Nanobody edits against a Bacteroidota DUF2911 domain-containing protein

Target: MWGKRLLISAMFLSLLALVTTRAQEAAKPRPSPMAVTTVKYKDAYIKITYSQPLKRGREIFGSLVPYGQVWRLGANEATEITATKNISLNGFLLKAGTYSMFAIPQKDKWTIIINSELGLWGAYNYNYRLDVLRFDIPVQTTTGAIYEPFTLQFDQRNDVADLLILWDRIKLSIPVKFIN

Starting nanobody, numbered sequentially rather than by an antibody scheme: DVQLVESGGGLVQPGGSLRLSCAASGRTLGLGVTGWFRQAPGKAREFVVAIFLSGYTADAVSLEGRFTISRDNAKNTVYLQINSLRPEDTAVYYCASDREGRYSSFDSAEGYAYWGQGTLVTVSS

Predicted complex (target, then binder):
């Protein structure tokens, strides 16, 4: 009787150890969905292709996205911008073409980077020698709206199409203007 | 020891053209961003144009394409071609170079580590 109780207890302890060592694999974050945002004025067209990360209750800037480091402005593949005509981006000429976009977040400003290398994964192979524009945009707070997931969208008014960068309570606005 | 020396300034009539030069020593301009700034009397220094390592130029749309930057790597010299000059272009023009390997904004004076002495452009009425 004592031996059966010990064997049964050892089996339960072994099964419990197997269950605990077989702890459920933590739910992996869903892949960030691909998104495309576009804006058009007359025969000119701008397209941004990016992936939309979710914070899922976590702290974003300073944690999920470190300050002072180059960030792909999204998830997975680096964000890409295509302009079919020359445009004004933050008051500077961006020639028609396709570029990658990155940012360096800081608390009060982000440095926006336009780069000529395409097809990058994250910022892993970012090469600053291929930058074509870099400029600072001040950080603003949304007026009560909370954005989840990370969102890029245009706020268009005729030939002006400000590019909004939105996530949680953070807002940046990059002036964009179509050039004739 | 890094030195940037501007030249080519002078007195011109409206509608004229000038070519400014920025010769560098102690730093290879092709390994960084080189910018032109200008300062009119009684005004803040303002950004004009820059050229990146890639050769891409950051042109302010408001200047209507009148300012063209170029770089000659063999001479370690950057140029500013100014066309269709207007009286409001009267200013001291400065060449500036960034510090290698920094991710600085190109349109702000704080992004540049080295500055020339400036060259005066005067556009007479």
């Amino acid at each position: 009787m004592w031996g059966k109780r010990l064997l049964i207890s050892a089996m339960f302890l072994s099964l419990l150890a197997l269950v605990t060592t077989r702890a459920q694999e933590a739910a992996k974050p869903r892949p960030s969905p691909m998104a495309v945002t576009t804006v058009k004025y007359k025969d000119a067209y701008i397209k941004i292709t990016y992936s939309q990360p979710l914070k899922r209750g976590r702290e974003i800037f300073g944690s999920l996205v470190p300050y002072g480091q180059v960030w792909r402005l999204g998830a997975n593949e680096a964000t890409e911008i295509t302009a079919t005509k020359n445009i004004s981006l933050n008051g500077f000429l961006l020639k028609a073409g396709t570029y990658s976009m990155f940012a360096i977040p800081q608390k009060d400003k982000w440095t926006i980077i336009i780069n000529s290398e395409l097809g990058l994964w994250g910022a892993y192979n970012y090469n600053y020698r291929l930058d074509v524009l870099r400029f600072d945009i001040p950080v603003q707070t949304t007026t009560g709206a909370i954005y989840e997931p990370f969102t890029l969208q245009f706020d268009q008014r005729n030939d002006v199409a400000d590019l909004l960068i939105l996530w949680d309570r953070i807002k940046l606005s990059i002036p964009v203007k179509f050039i004739n | 020891d890094v030195q940037l020396v501007e030249s080519g300034g002078g007195l011109v009539q409206p509608g004229g053209s000038l070519r400014l030069s920025c010769a560098a020593s102690g730093r290879t301009l092709g390994l960084g961003v080189t910018g032109w700034f200008r300062q009119a009397p009684g005004k803040a220094r303002e950004f004009v144009v820059a050229i990146f390592l890639s050769g891409y130029t950051a042109d302010a749309v408001s200047l209507e394409g009148r300012f063209t930057i170029s770089r000659d790597n063999a001479k370690n010299t950057v140029y500013l071609q100014i066309n269709s000059l207007r009286p409001e272009d009267t200013a001291v023009y400065y060449c500036a170079s960034d510090r290698e390997g920094r991710y600085s904004s190109f349109d702000s004076a704080e992004g540049y580590a080295y500055w020339g002495q400036g060259t005066l452009v005067t556009v007479s009425s």

All structures and effects below come from computer prediction, and real binding may differ.

1. Y103->W changes a CDR3 tyrosine that rests against target I104, Y126 and Y128. Predicted binding is about the same, so the starting design remains the parent sequence, the best so far. The tryptophan reaches target V70 but gives up Y128, apparently an even trade.

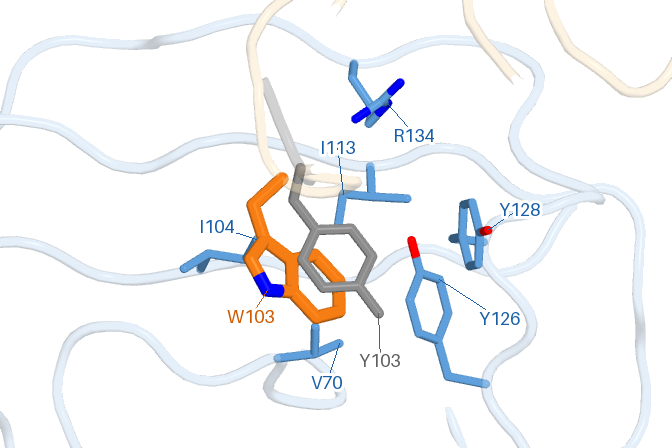
Y103->W near target V70, I104, Y126 and Y128, with the old side chain gray, the new one orange and target residues blue. The close-ups each come from a single predicted structure, whose polar contacts are dashed; only those that persist from model to model count as bonds in the text.

2. A58->W enlarges a CDR2 alanine that only grazes target L133. The edit is predicted to impair binding severely and is dropped. The mutant has no reliable placement on the target, probably because an indole is too large for this spot.

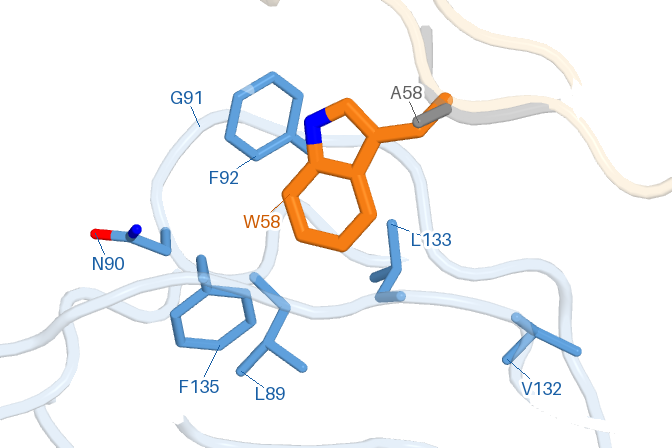
A58->W overlaid on the parent's pose, near target F92, V132 and L133.

3. D59->F replaces a CDR2 aspartate whose backbone hydrogen-bonds to that of target L93. Predicted binding is weaker, and the parent sequence stays. The complex becomes uncertain. Phenylalanine could make the same backbone bond, so the old contact doesn't explain the loss.

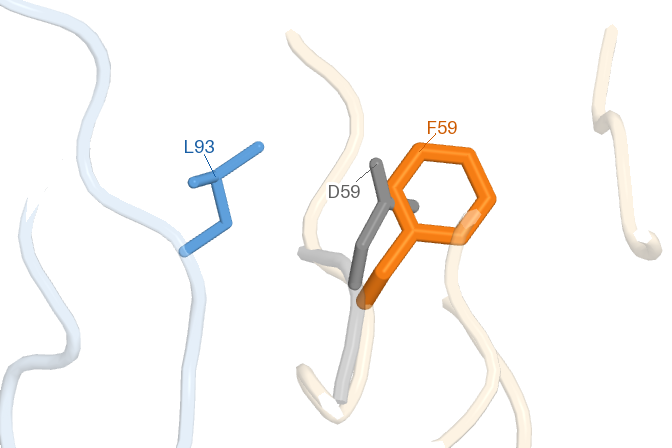
D59->F beside target L93.

4. S54->G removes a CDR2 serine's hydrogen bond to the backbone of target D131. This is predicted to be harmless but no help, and is not kept. The glycine bonds backbone to backbone with target R129, which may compensate.

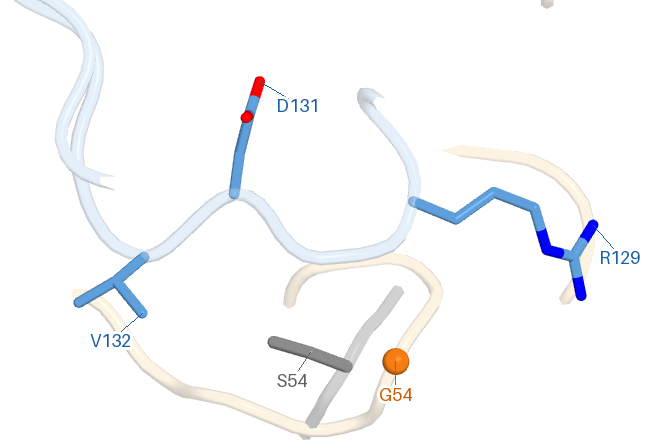
S54->G near target R129, D131 and V132.

5. F52->K puts a charge in place of a CDR2 ring lying across target D131, V132 and L133. The mutant is expected to be a much weaker binder and is discarded. No clear binding mode emerges. Lysine likely covers this largely nonpolar patch poorly, and its charge may be unwelcome near target R134.

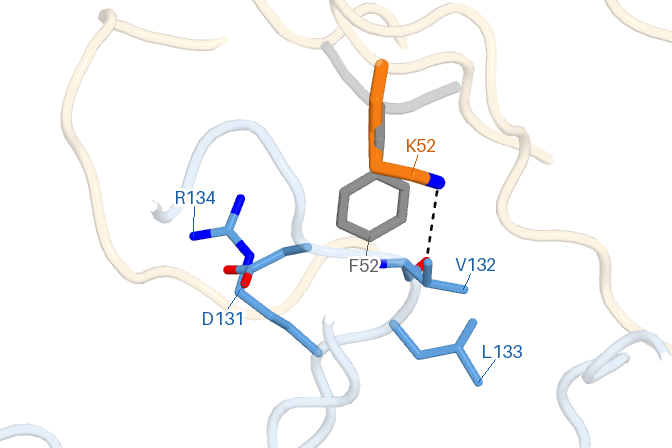
F52->K with target D131, V132, L133 and R134.

6. L31->V + Y56->I + D59->G spans CDR1 and CDR2. Binder L31 brushes target R129, Y56 touches target V132 and hydrogen-bonds to the backbones of L93 and K95, and D59 pairs with the L93 backbone. Together the edits are predicted to weaken binding greatly, and none is kept. The pose is uncertain. Losing the tyrosine's bonds or loosening the backbone with glycine could matter, but the effects can't be separated.

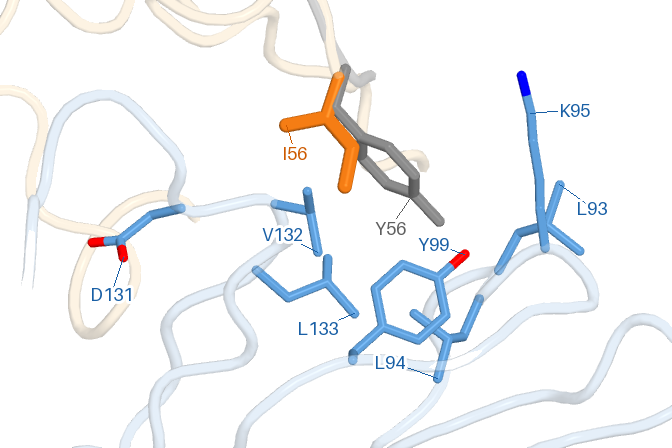
Y56->I overlaid on the parent's pose, near target L93, K95 and V132.

7. S54->A trims the hydroxyl from the CDR2 serine bonded to the backbone of target D131. The edit is predicted to improve binding, and this mutant becomes the parent sequence. The alanine only skims target R129 and L130, while binder Y56 trades its bond to the K95 backbone for a hydrogen bond and close contact with target S116. Since glycine gave no gain, the methyl may help seat the loop.

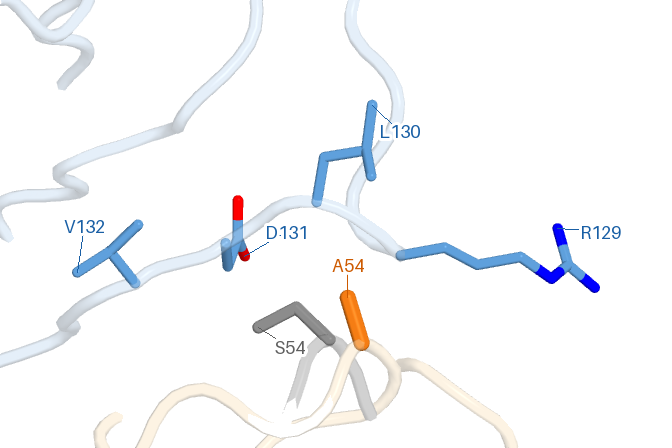
S54->A near target R129, L130 and D131.

8. L53->S + A54->G + S105->I alters CDR2 and CDR3. Binder L53 leans on target Y128 and R129, A54 lightly meets R129 and L130, and S105 touches target F135 and hydrogen-bonds to D136. Predicted binding is far weaker, so the parent sequence is unchanged. The mutant cannot be placed reliably. Glycine at 54 was tolerated earlier, which casts more suspicion on a polar residue at 53 or a bulky one at 105, without settling it.

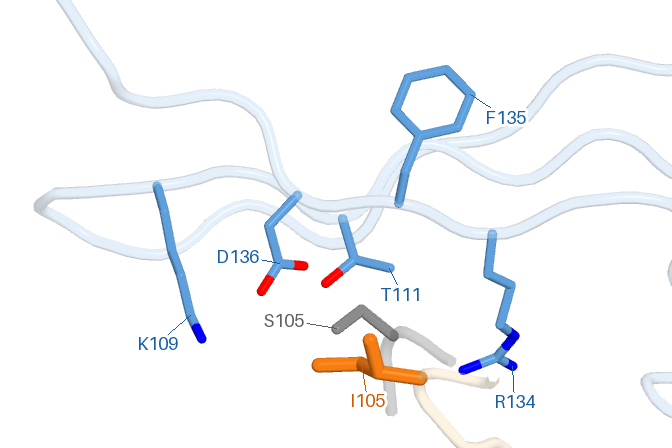
S105->I beside target R134, F135 and D136.

9. L31->D swaps a CDR1 leucine that has no consistent target contact in the parent sequence. This is predicted to be helpful and is carried forward. The aspartate forms a salt bridge with target R129, so the gain probably comes from giving that arginine an oppositely charged partner.

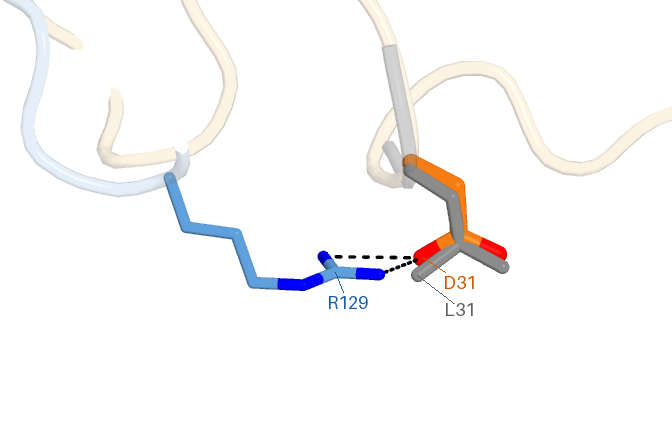
L31->D next to target R129.

10. S105->A changes a CDR3 serine that now contacts only target F135. The mutant is expected to be a stronger binder and takes over as the parent sequence. The alanine sits against target F135 and D136, and binder F106 gains contact with F135 plus a backbone-to-backbone hydrogen bond with R134. A small nonpolar residue seems to let CDR3 lie closer along this target strand.

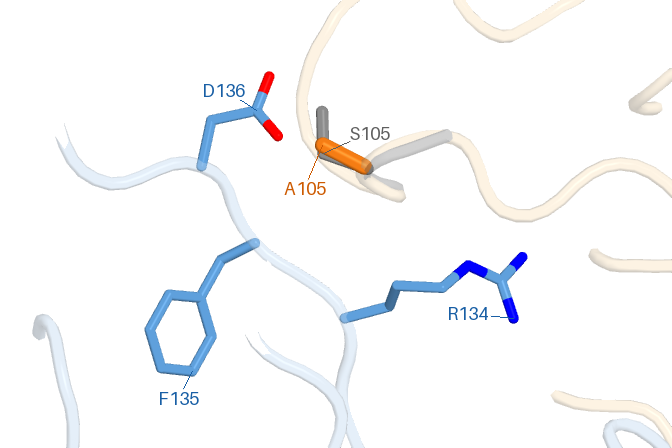
S105->A along target R134, F135 and D136.

11. T28->P + L53->P + R102->S touches all three CDRs. Binder T28 has no lasting target contact, L53 lies against target Y128 and R129, and R102 makes only faint contact with target R134. The combination is predicted to be very harmful and is dropped. No dependable pose results. Proline can distort a loop and losing arginine may reshape CDR3, but this mutant can't tell us which edit matters.

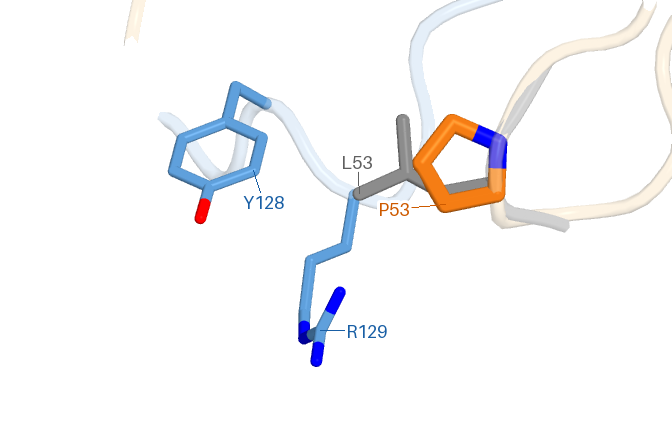
L53->P overlaid on the parent's pose, near target Y128 and R129.

12. Y103->L replaces the CDR3 ring now nestled among target V70, I104, Y126 and Y128. It is predicted to weaken binding sharply, and the tyrosine stays. Leucine loses that packing and shows only a backbone hydrogen bond to target R134. Binder S104 gains a hydrogen bond to target T111, but binder D98 loses its salt bridge to R134. Since tryptophan was tolerated, the pocket likely needs a broad, flat ring.

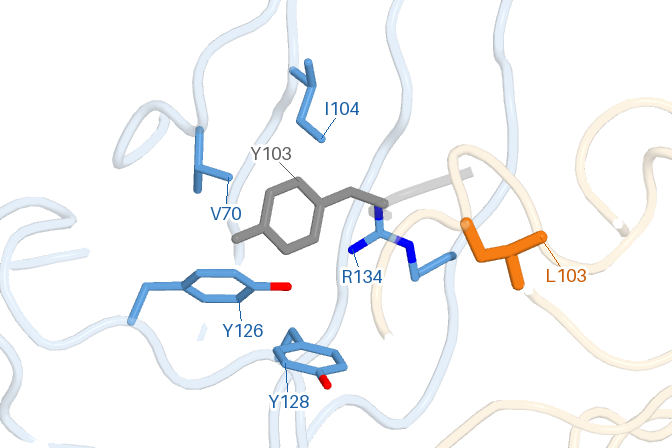
Y103->L among target V70, I104, Y126, Y128 and R134.

13. Y103->W + S104->A + F106->I reworks CDR3. Binder Y103 occupies the pocket just described, S104 has a backbone hydrogen bond to target R134, and F106 touches target F92, L133, R134 and F135 while also bonding to the R134 backbone. Predicted binding is stronger, and all three edits enter the parent sequence. W103 retains the pocket contacts and both bonds to R134 survive, but I106 touches only F92 and R134. Binder Y56 loses its hydrogen bond to target S116, and binder A60 leaves F92. These contacts don't explain the gain. Tryptophan alone was neutral in the starting design, and no single edit can take the credit.

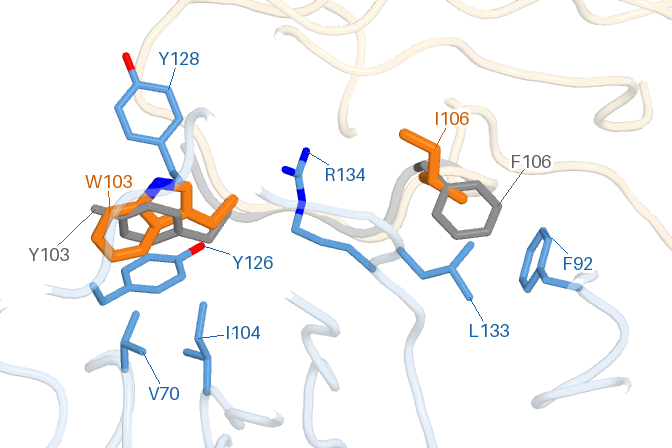
Y103->W and F106->I with target V70, F92, I104, Y126, Y128 and R134.

14. L53->P, now alone, replaces the CDR2 leucine against target Y128 and R129. Predicted binding is essentially unchanged, so the leucine stays. Proline keeps only R129, but binder A54 gains a backbone hydrogen bond with R129 and contact with target L130, perhaps offsetting the loss. This proline alone therefore probably doesn't account for mutant 11, although the parent sequence has changed since.

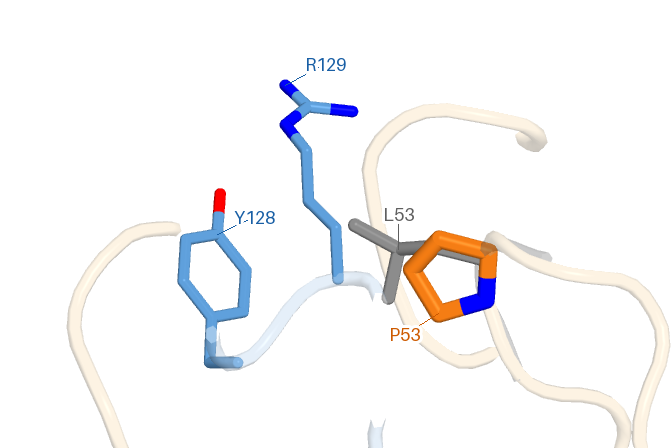
L53->P beside target Y128 and R129.

15. A58->F puts a ring on the CDR2 alanine, which now sits against target F92. The edit is predicted to impair binding heavily and is not kept. As with tryptophan here, no convincing pose is found, suggesting too little room for an aromatic side chain.

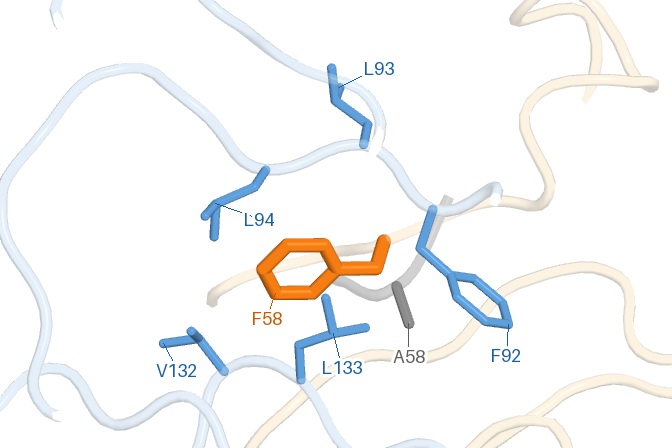
A58->F near target F92, L93, V132 and L133.

16. W103->F shrinks the CDR3 ring in contact with target V70, I104, Y126 and Y128. The mutant is expected to bind about as well, and the parent sequence stands. Phenylalanine loses V70 but holds the others, consistent with an aromatic ring mattering more than its exact size.

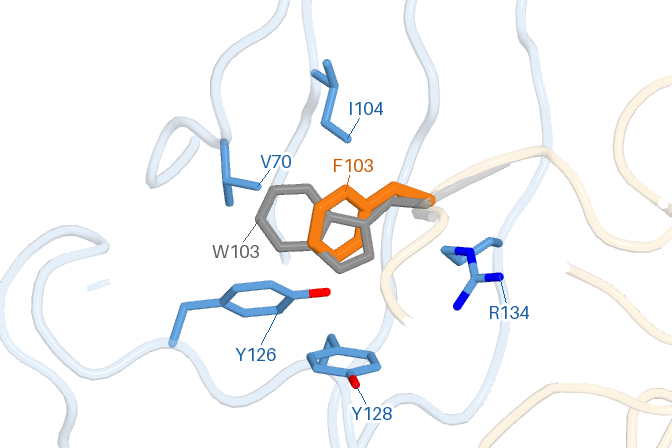
W103->F among target V70, I104, Y126 and Y128.

The best design is mutant 13, which carries L31->D + S54->A + Y103->W + S104->A + S105->A + F106->I. It has a confidently modelled interface and is expected to be a much stronger binder than the starting nanobody.

Final sequence: DVQLVESGGGLVQPGGSLRLSCAASGRTLGDGVTGWFRQAPGKAREFVVAIFLAGYTADAVSLEGRFTISRDNAKNTVYLQINSLRPEDTAVYYCASDREGRWAAIDSAEGYAYWGQGTLVTVSS

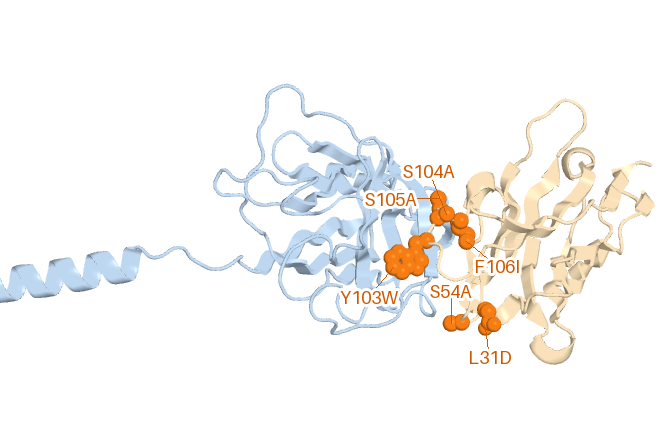
The final complex, with the target pale blue, the binder pale orange and side chains that differ from the start as orange spheres.

For this target, the predictions favor an aromatic residue (W, Y or F) at binder position 103, in the pocket around target I104, Y126 and Y128, and phenylalanine at 52 over target V132 and L133. They favor aspartate at 31 to pair with target R129, and alanine at 54, 58 and 105, where the fit appears close. Position 53 accepts leucine or proline.

The rest of the modelled interface is worth preserving, though most of it was not tested residue by residue. Binder F47, V61, I106 and D107 gather around target F92, Y56 covers target S116 and V132, D98 pairs with target R134, and E100 hydrogen-bonds to target Y128. Backbone hydrogen bonds tie binder 59 and 61 to target L93 and G91, and binder 104 and 106 to R134. The predictions argue against large rings at 58, phenylalanine at 59, lysine at 52 and leucine at 103.